# Side-chain swaps in a minibinder for 7-carboxy-7-deazaguanine synthase

Target, 7-carboxy-7-deazaguanine synthase: MCPRGRAPSPARPAPALPAPGPGPLRVSEVFASIQGEGPSAGTPSVFVRLQGCAVGCAWCDTKYSWNAAGGRATTLDALLAEVKAGAASNVVVTGGEPLEHPALGPLVAGLKGLGLRVEVETAGTELPPPVAVDQWNVSLKLAHSGVPEARRLRPAAIARFRDLGAWFKFVVGAEQDVDEVLLIQARYGLPSARVLLMPLGMRREEQEALMPAVVEWCRRHGFRFSPRLHILLWGPRRGV

Starting binder: MEKEEILTEKEIEEASEKILGKGIKFKNFEEFFKRFKEEMSGVKEETLEERKAQIFQVYLDMMFGSW

Here is the predicted structure of the unmutated complex.
Amino acid sequence: MCPRGRAPSPARPAPALPAPGPGPLRVSEVFASIQGEGPSAGTPSVFVRLQGCAVGCAWCDTKYSWNAAGGRATTLDALLAEVKAGAASNVVVTGGEPLEHPALGPLVAGLKGLGLRVEVETAGTELPPPVAVDQWNVSLKLAHSGVPEARRLRPAAIARFRDLGAWFKFVVGAEQDVDEVLLIQARYGLPSARVLLMPLGMRREEQEALMPAVVEWCRRHGFRFSPRLHILLWGPRRGV
Amino acid sequence: MEKEEILTEKEIEEASEKILGKGIKFKNFEEFFKRFKEEMSGVKEETLEERKAQIFQVYLDMMFGSW
């Protein structure tokens, strides 16, 4: 089952052994595009969208296969080869929630071993593994998401990402959302320079209508504006 | 015979893209879910309710998730 001689960089005799414990990786898609959000917006990138695991623990082979039936199973080596074929120097690991995958650490290490710059997109609801991610993009959910606060705001995780120098992105649609961002910033000590506001909306027209207000909120509070370029280009479609 | 009792992730994603692409505004997930059930009128109510958590996750990913 372990496909040797396939993906790992031929520059080293590094073992192709997968990380102990986790089952195979489940991937929703791998595609080349541009980063649409955050401080690296516009950067040509290969995206690795990991399949979310809403109910199962990704470490358990017998549980995860039926609970995460979407996506495709792959090996670390095969995935690394697929990313290398995408021919970009930046990789964005995204998904459902990458932090739920016990193979996230080994994946990042493998991508770094290929000489790639690695970003990770996360909701920031679990502690990150101890890996050398170049850019943590943490999209904390606000009350307008409908996610209970205890699930979306995890103090230990937020503090760890803050200390790692993460970028904190917030989708905002109204003044009350910005008020909530200010309360979160104050509670967790988030540096203003690491807080980004992004316009709510799934259509170009909605984004365009809201962008001036979001920019003004950024000016008022010393926050950074972030586009969502992929929505401006393609609306709600994924993987384009 | 079992098709209407199995709502796949792909079907959830496709219906959600269709609904969200129309520019319909929703105050919250419950309003979205009501519209989602209308879009999937051929699917049993029990099946839709069983998948509600997954439908919510797709809604979150599309509305508030990263690229």
């Amino acid at each position: 089952m372990c496909p040797r001689g396939r993906a790992p960089s031929p520059a080293r005799p590094a073992p192709a052994l997968p990380a102990p414990g986790p089952g195979p990786l489940r991937v929703s898609e791998v595609f080349a595009s541009i980063q649409g959000e955050g401080p690296s917006a516009g950067t040509p990138s290969v995206f690795v969208r990991l399949q979310g695991c809403a109910v199962g623990c990704a470490w358990c082979d017998t549980k995860y296969s039926w609970n995460a039936a979407g996506g495709r199973a792959t090996t670390l080596d095969a995935l690394l080869a697929e990313v290398k074929a995408g021919a970009a120097s930046n990789v964005v690991v995204t998904g459902g929630e990458p932090l739920e995958h016990p193979a996230l650490g080994p994946l990042v290490a493998g991508l770094k071993g290929l000489g790639l710059r690695v970003e990770v997109e996360t909701a920031g609801t679990e502690l990150p593994p101890p890996v050398a991610v170049d850019q943590w993009n943490v999209s904390l959910k606000l009350a307008h998401s409908g996610v209970p606060e205890a699930r979306r705001l995890r103090p230990a995780a937020i503090a760890r990402f803050r200390d790692l120098g993460a970028w904190f992105k917030f989708v905002v649609g109204a003044e009350q959302d910005v008020d909530e961002v200010l309360l979160i910033q104050a509670r967790y000590g988030l540096p203003s320079a690491r807080v980004l506001l992004m316009p709510l909306g799934m259509r170009r027209e909605e984004q365009e209508a809201l962008m001036p207000a979001v920019v003004e909120w950024c000016r008022r509070h010393g926050f950074r504006f972030s586009p969502r370029l992929h929505i401006l280009l393609w609306g709600p479609r994924r993987g384009v | 015979m079992e098709k209407e009792e199995i709502l796949t992730e792909k079907e959830i994603e496709e219906a959600s893209e269709k609904i969200l692409g129309k520019g319909i505004k929703f105050k919250n997930f419950e309003e979205f879910f009501k519209r989602f059930k209308e879009e999937m009128s051929g699917v049993k109510e029990e099946t839709l309710e069983e998948r509600k958590a997954q439908i919510f996750q797709v809604y979150l990913d599309m509305m508030f998730g990263s690229w």

Every structure and binding outcome described here is a computed prediction rather than a measurement.

1. The first candidate swaps Tyr59 to Lys in the binder's third helix, where the tyrosine only grazes target Ser145. With this swap, the binder is predicted to bind less readily than the starting design, which remains the baseline. The variant cannot be placed on the target with confidence. So slight a contact does not explain the loss, though the aromatic ring may help support the binder's own fold.

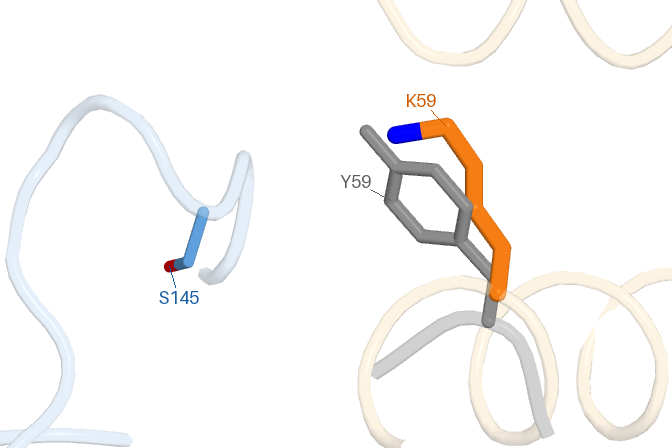
Binder Tyr59 to Lys beside target Ser145, with the old side chain in gray, the new one in orange and the target in blue. In every panel, a dashed line is a polar contact in that particular model; the text counts only contacts that most of the models share.

2. This candidate combines Glu9 to Asn in the first helix with Trp67 to Arg at the binder's C-terminus. Glu9 hydrogen-bonds to target Gln51. Trp67 lies against target Phe31, Phe47, His230, Trp234 and Val240, with hydrogen bonds to the Ile34 backbone and, through its own backbone, to Arg49. The predicted consequence is strengthened binding, and both swaps enter the baseline. Asn9 keeps the Gln51 bond and touches target Gly70. Arg67 keeps the bonds to Ile34 and Arg49, adds others to target Ser33, His230 and the Val240 backbone, and rests against Glu37, Phe47 and His230. The pocket may suit a long hydrogen-bond donor better than a large ring, but neither swap can be credited alone.

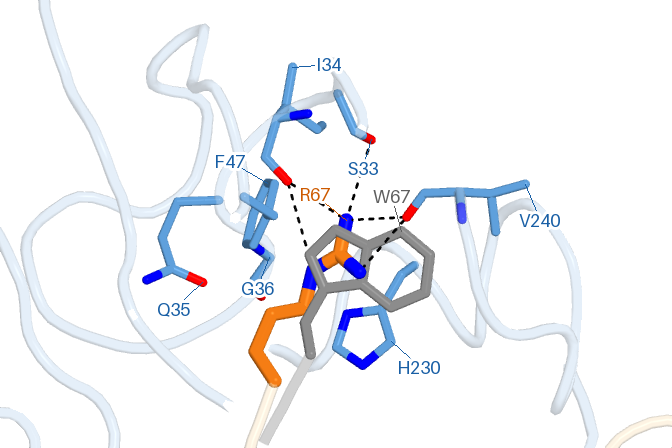
Binder Trp67 to Arg among target Ser33, Ile34, Phe47, His230 and Val240.

3. Glu13 to Asp shortens a first-helix side chain that lies against target Arg238 and forms a salt bridge with it. In this variant, the binder's modelled hold on the target is stronger, and Asp13 is carried forward. The Arg238 contact and salt bridge both survive. Elsewhere, binder Asn9 gains a hydrogen bond to target Ser28, binder Val58 meets Arg238, and the backbone of binder Arg67 bonds to target Glu121, while binder Leu20 leaves target Pro236. The shorter acid probably lets the binder settle a little differently while keeping its charge partner.

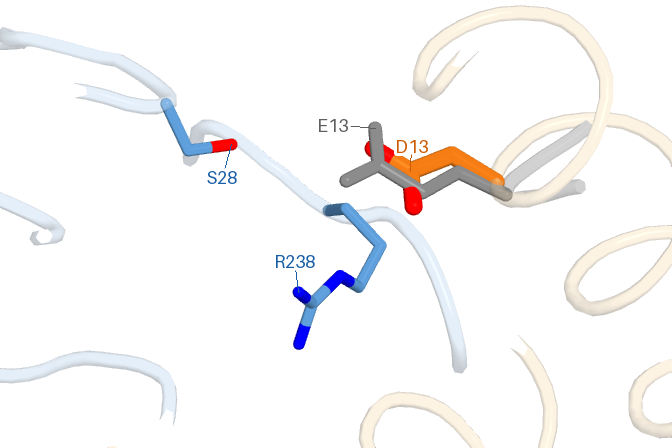
Binder Glu13 to Asp with target Ser28 and Arg238.

4. Gly23 to Trp, in a binder loop, comes with Gln57 to Tyr in the third helix. Gly23 just brushes target Arg203 and Glu206, while Gln57 touches target Ala54 and Gly96 and hydrogen-bonds to the Ala54 backbone. Following these swaps, the target is expected to be bound far worse than by the baseline, so neither is kept. No reliable complex emerges. Tyrosine may be too bulky so near the target's backbone, or the loop may need glycine's flexibility, and this candidate cannot separate the two.

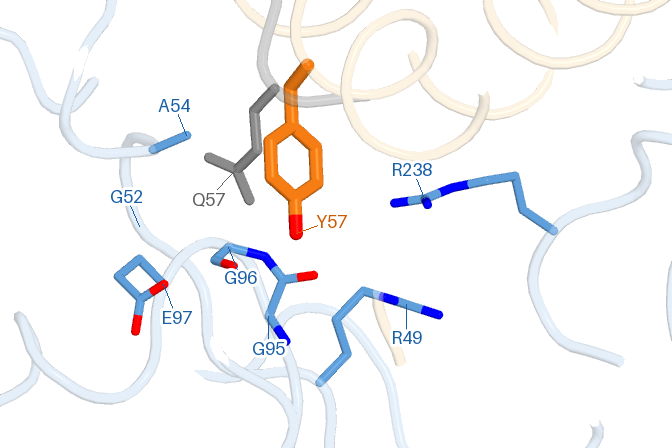
Binder Gln57 to Tyr, overlaid on the baseline pose, near target Arg49, Ala54, Gly96 and Glu97.

5. Phe56 to Glu replaces a third-helix ring that rests against target Cys57, Trp59 and Val147. When this swap goes into the binder, predicted affinity rises, and the candidate becomes the baseline. Glu56 forms a salt bridge with target Arg151. The ring's contacts disappear, and binder Phe29 and Lys52 also part from target Trp59. Pairing with the arginine appears to be worth more here than the nonpolar contact given up.

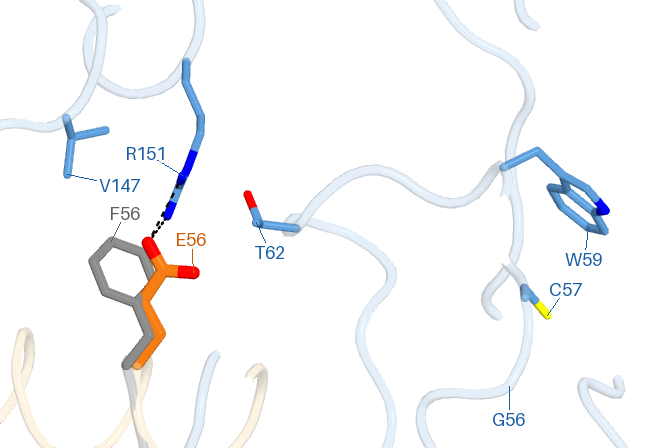
Binder Phe56 to Glu with target Cys57, Trp59, Val147 and Arg151.

6. Glu50 to Lys reverses a charge in the third helix, at a residue that only skims target Asn67. Carrying the lysine, the binder is predicted to bind about as before, and the baseline keeps Glu50. Lys50 makes the same faint contact. The position probably lies too far out on the rim for its charge to matter much.

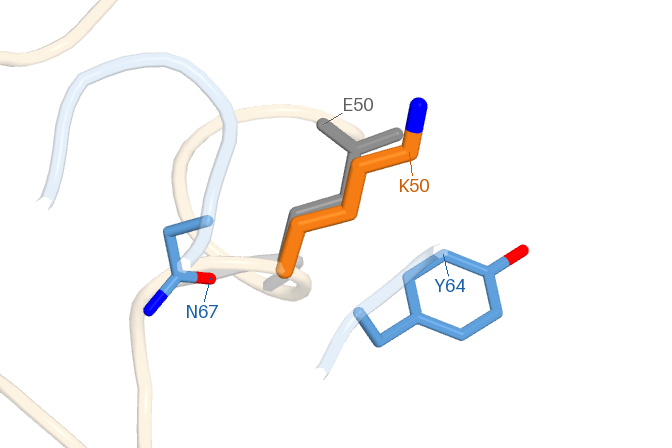
Binder Glu50 to Lys near target Tyr64 and Asn67.

7. Ser66 to Tyr enlarges a residue in the binder's C-terminal loop. In the baseline, the serine makes only light contact with target Glu37, Glu121, Ser139, Lys141 and Arg228. The computed consequence is roughly preserved binding, and the swap is not adopted. Tyr66 hydrogen-bonds to the backbone of target Gly96 and lies against Glu121, Thr122 and Ser139. However, binder Arg67 loses both its packing and its backbone hydrogen bond with Glu121, so the gains and losses may cancel.

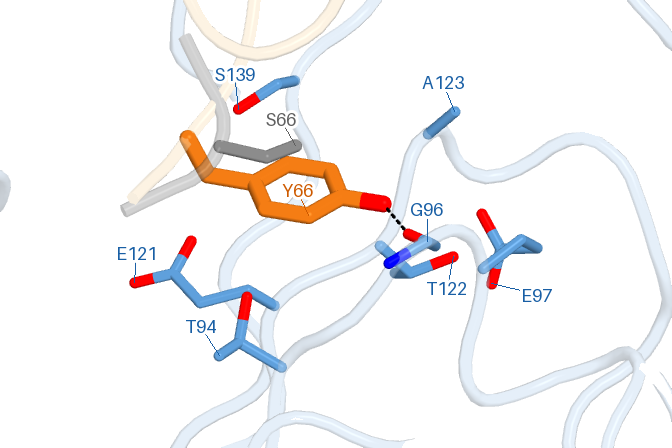
Binder Ser66 to Tyr among target Gly96, Glu121, Thr122 and Ser139.

8. Asp13 to Gln and Leu20 to Phe both alter the first helix. Asp13 holds the salt bridge with target Arg238, and Leu20 leans on target Met202. In this variant, the binder's predicted hold is far weaker, and the baseline stands. Gln13 still touches Arg238 but has no charge to pair with it, while Phe20 reaches target Pro236 as well as Met202. Binder Ile6 gains a contact with target Ala68, but binder Asn9, Gln54 and Glu56 lose their polar links to target Ser28, Gln51 and Arg151, respectively. The missing charge, the larger ring or both seem to shift how the whole binder sits.

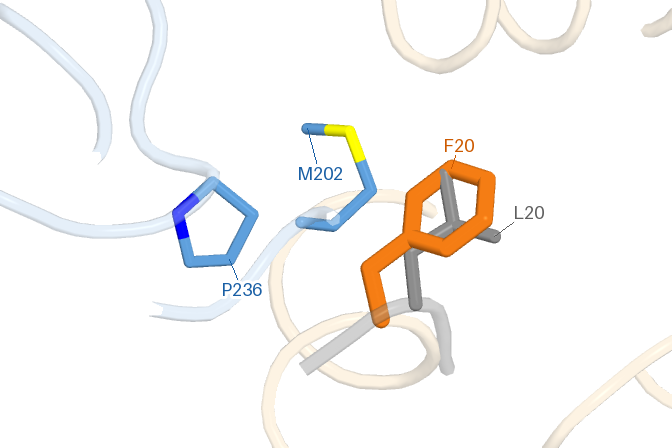
Binder Leu20 to Phe beside target Met202 and Pro236.

9. Gly23 to Trp now appears alone, at the loop position that lightly touches target Arg203 and Glu206. Following this swap, the target is expected to be bound worse than by the baseline, and glycine stays. Trp23 makes fuller contact with both residues, so the contacts do not explain the decline. The loop may rely on a backbone shape that glycine adopts easily. The larger drop in candidate 4 hints that Gln57 to Tyr does harm of its own, although the baselines differ.

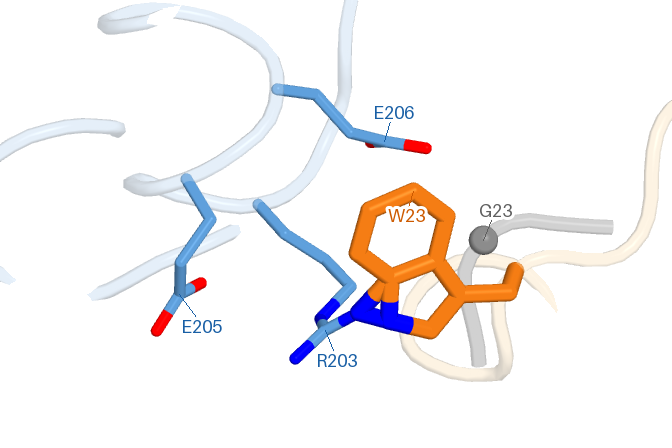
Binder Gly23 to Trp with target Arg203, Glu205 and Glu206.

10. Ser66 to Val puts a branched, nonpolar side chain where serine grazes target Glu37, Glu121, Ser139, Lys141 and Arg228. When valine goes in, modelled affinity holds about level, and the baseline is unchanged. Val66 also touches the target only lightly. Nearby, binder Phe64 gains contact with target Val171, and the backbone of binder Gly65 bonds to target Lys141's neighbor in the pocket, Lys169. With serine, tyrosine and valine faring alike, position 66 appears tolerant.

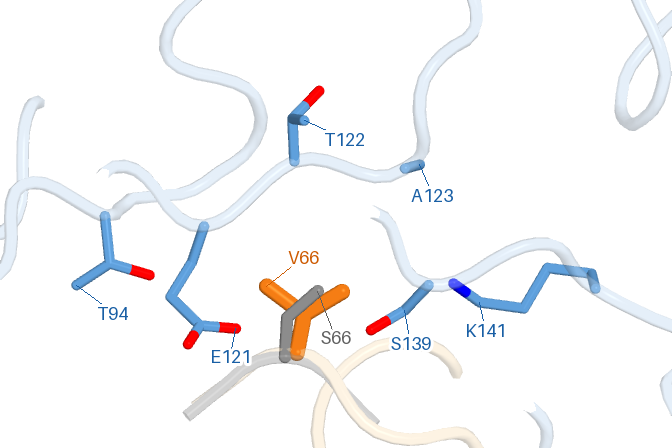
Binder Ser66 to Val among target Thr94, Glu121, Ser139 and Lys141.

11. Met62 to Asp, late in the third helix, is paired with Gly65 to Ile in the following loop. Met62 nestles against target Met202, Pro236 and Arg238, and its backbone hydrogen-bonds to Arg228. Gly65 is in glancing contact with target Glu37, Ser139, Lys141, Val171, Met198 and Arg228. With both swaps, the binder is predicted to bind far less readily, and they are dropped. Its position on the target is too uncertain to assign contacts. Aspartate plausibly puts a charge where nonpolar packing is needed, and isoleucine may crowd a space that glycine fits. Either could account for the result.

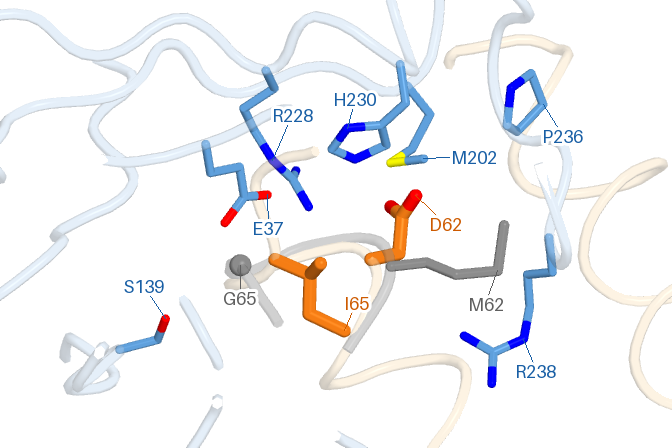
Binder Met62 to Asp and Gly65 to Ile, overlaid on the baseline pose, with target Glu37, Ser139, Met202, Arg228, Pro236 and Arg238.

12. Leu60 to Lys changes a third-helix residue that sits against target Val147. The predicted consequence is greatly weakened binding, so leucine stays. Lys60 still touches Val147, but brings its positive charge close to target Arg151. The salt bridge from binder Glu56 to that arginine is lost, as is the backbone bond from binder Arg67 to target Glu121, although binder Ser66 gains a hydrogen bond to target Lys141. Repulsion from Arg151 is the likely cause, consistent with the benefit of an acid in candidate 5.

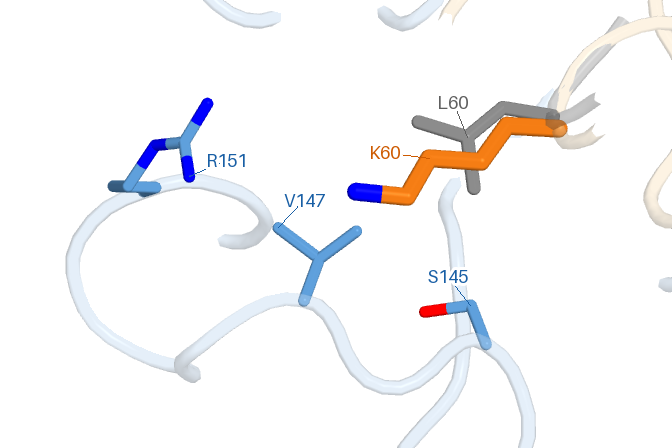
Binder Leu60 to Lys near target Ser145, Val147 and Arg151.

13. This candidate joins Asn9 to Ile in the first helix with Met63 to Ile in the third. Asn9 hydrogen-bonds to target Ser28 and Gln51 and touches Gly70. Met63 lies against target Met202 and bonds through its backbone to Arg228. In this variant, the computed hold on the target is weaker, and neither swap is kept. Ile63 retains methionine's contacts, whereas Ile9 meets asparagine's partners without the hydrogen bonds. Binder Gln54 loses its bond to target Gln51 and touches Trp66, and target Arg238 trades packing with binder Val58 for packing with Glu17. The lost hydrogen bonds are a plausible cause, but a cost from Ile63 cannot be excluded.

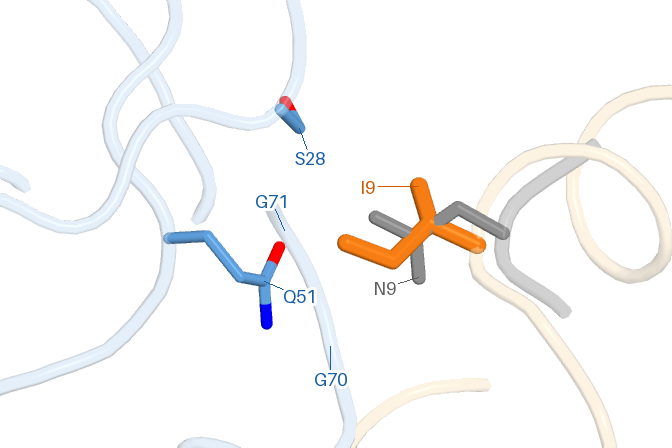
Binder Asn9 to Ile with target Ser28, Gln51, Gly70 and Gly71.

14. Gln54 to Arg and Phe64 to Ile both fall in the third helix. Gln54 hydrogen-bonds to target Gln51, and Phe64 fits among target Lys141, His144, Ser145 and Leu200. Following these swaps, the target is predicted to be bound far worse than by the baseline, which is retained. The prediction yields no dependable arrangement of the two proteins. Isoleucine may underfill the ring's site, and arginine may be too long to replace glutamine, but their separate effects are unknown.

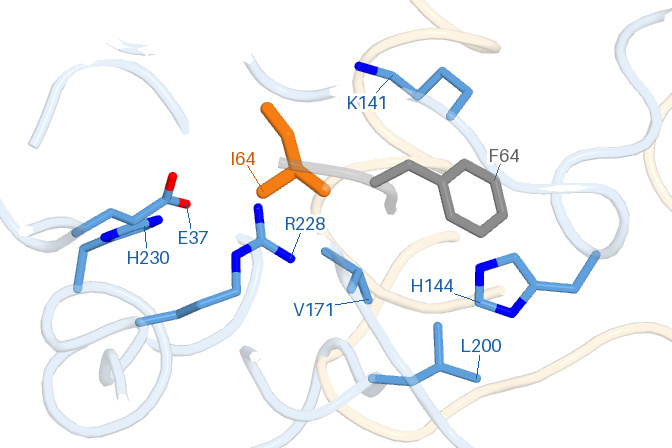
Binder Phe64 to Ile, overlaid on the baseline pose, among target Lys141, His144, Val171 and Leu200.

15. Glu17 to Val, in the first helix, accompanies Lys25 to Arg in the loop after it. Glu17 rests against target Arg237 and hydrogen-bonds to the Arg238 backbone, while Lys25 only brushes target Leu200. When both go into the binder, expected affinity stays about the same, and the baseline is kept. Val17 gives up the glutamate's contacts and touches target Pro236. Arg25 lies against Leu200 and forms a salt bridge with target Glu206. A gain at one site may offset a loss at the other, or both swaps may matter little.

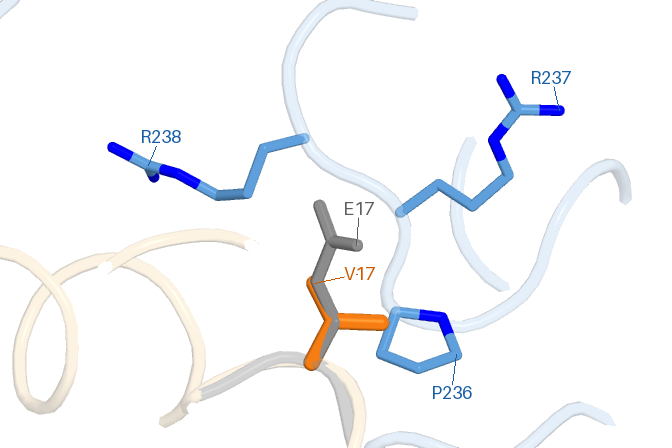
Binder Glu17 to Val beside target Pro236, Arg237 and Arg238.

The best design overall is candidate 5, which carries Glu9 to Asn, Glu13 to Asp, Phe56 to Glu and Trp67 to Arg. It is predicted to bind far better than the starting design, and its interface is modelled with confidence.

Final binder: MEKEEILTNKEIDEASEKILGKGIKFKNFEEFFKRFKEEMSGVKEETLEERKAQIEQVYLDMMFGSR

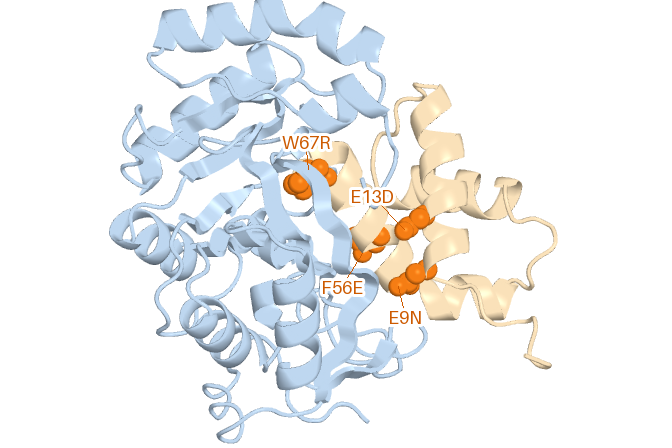
The whole final complex, with the target in pale blue, the binder in pale orange and the side chains that differ from the start as orange spheres.

Against this target, the predictions favor acids placed opposite its arginines: binder Asp13 at target Arg238, where the shorter acid does better, and binder Glu56 at target Arg151. Each is supported by a single swap. They also favor hydrogen-bonding side chains at binder positions 9 and 67, with Asn9 facing target Ser28 and Gln51, and Arg67 in the pocket around target Ser33, Ile34 and His230. The gain from those two is seen only as a pair.

Among these polar anchors, the favored design keeps nonpolar packing: binder Leu60 on target Val147, binder Leu20, Met62 and Met63 around target Met202, and binder Phe64 by target His144 and Leu200. It also keeps the polar Gln54 and Gln57 and the small Gly65 on the binder. Apart from Leu60, the evidence for these residues comes from paired swaps and is less certain.

Binder positions 50 and 66 tolerate the replacements tried, as do 17 and 25 when changed together. The predictions argue against lysine at binder position 60, close to target Arg151, against lysine in place of Tyr59, and against tryptophan in place of Gly23. Overall, they favor preserving the salt bridges and hydrogen bonds across the interface over adding bulk to touch more of the target.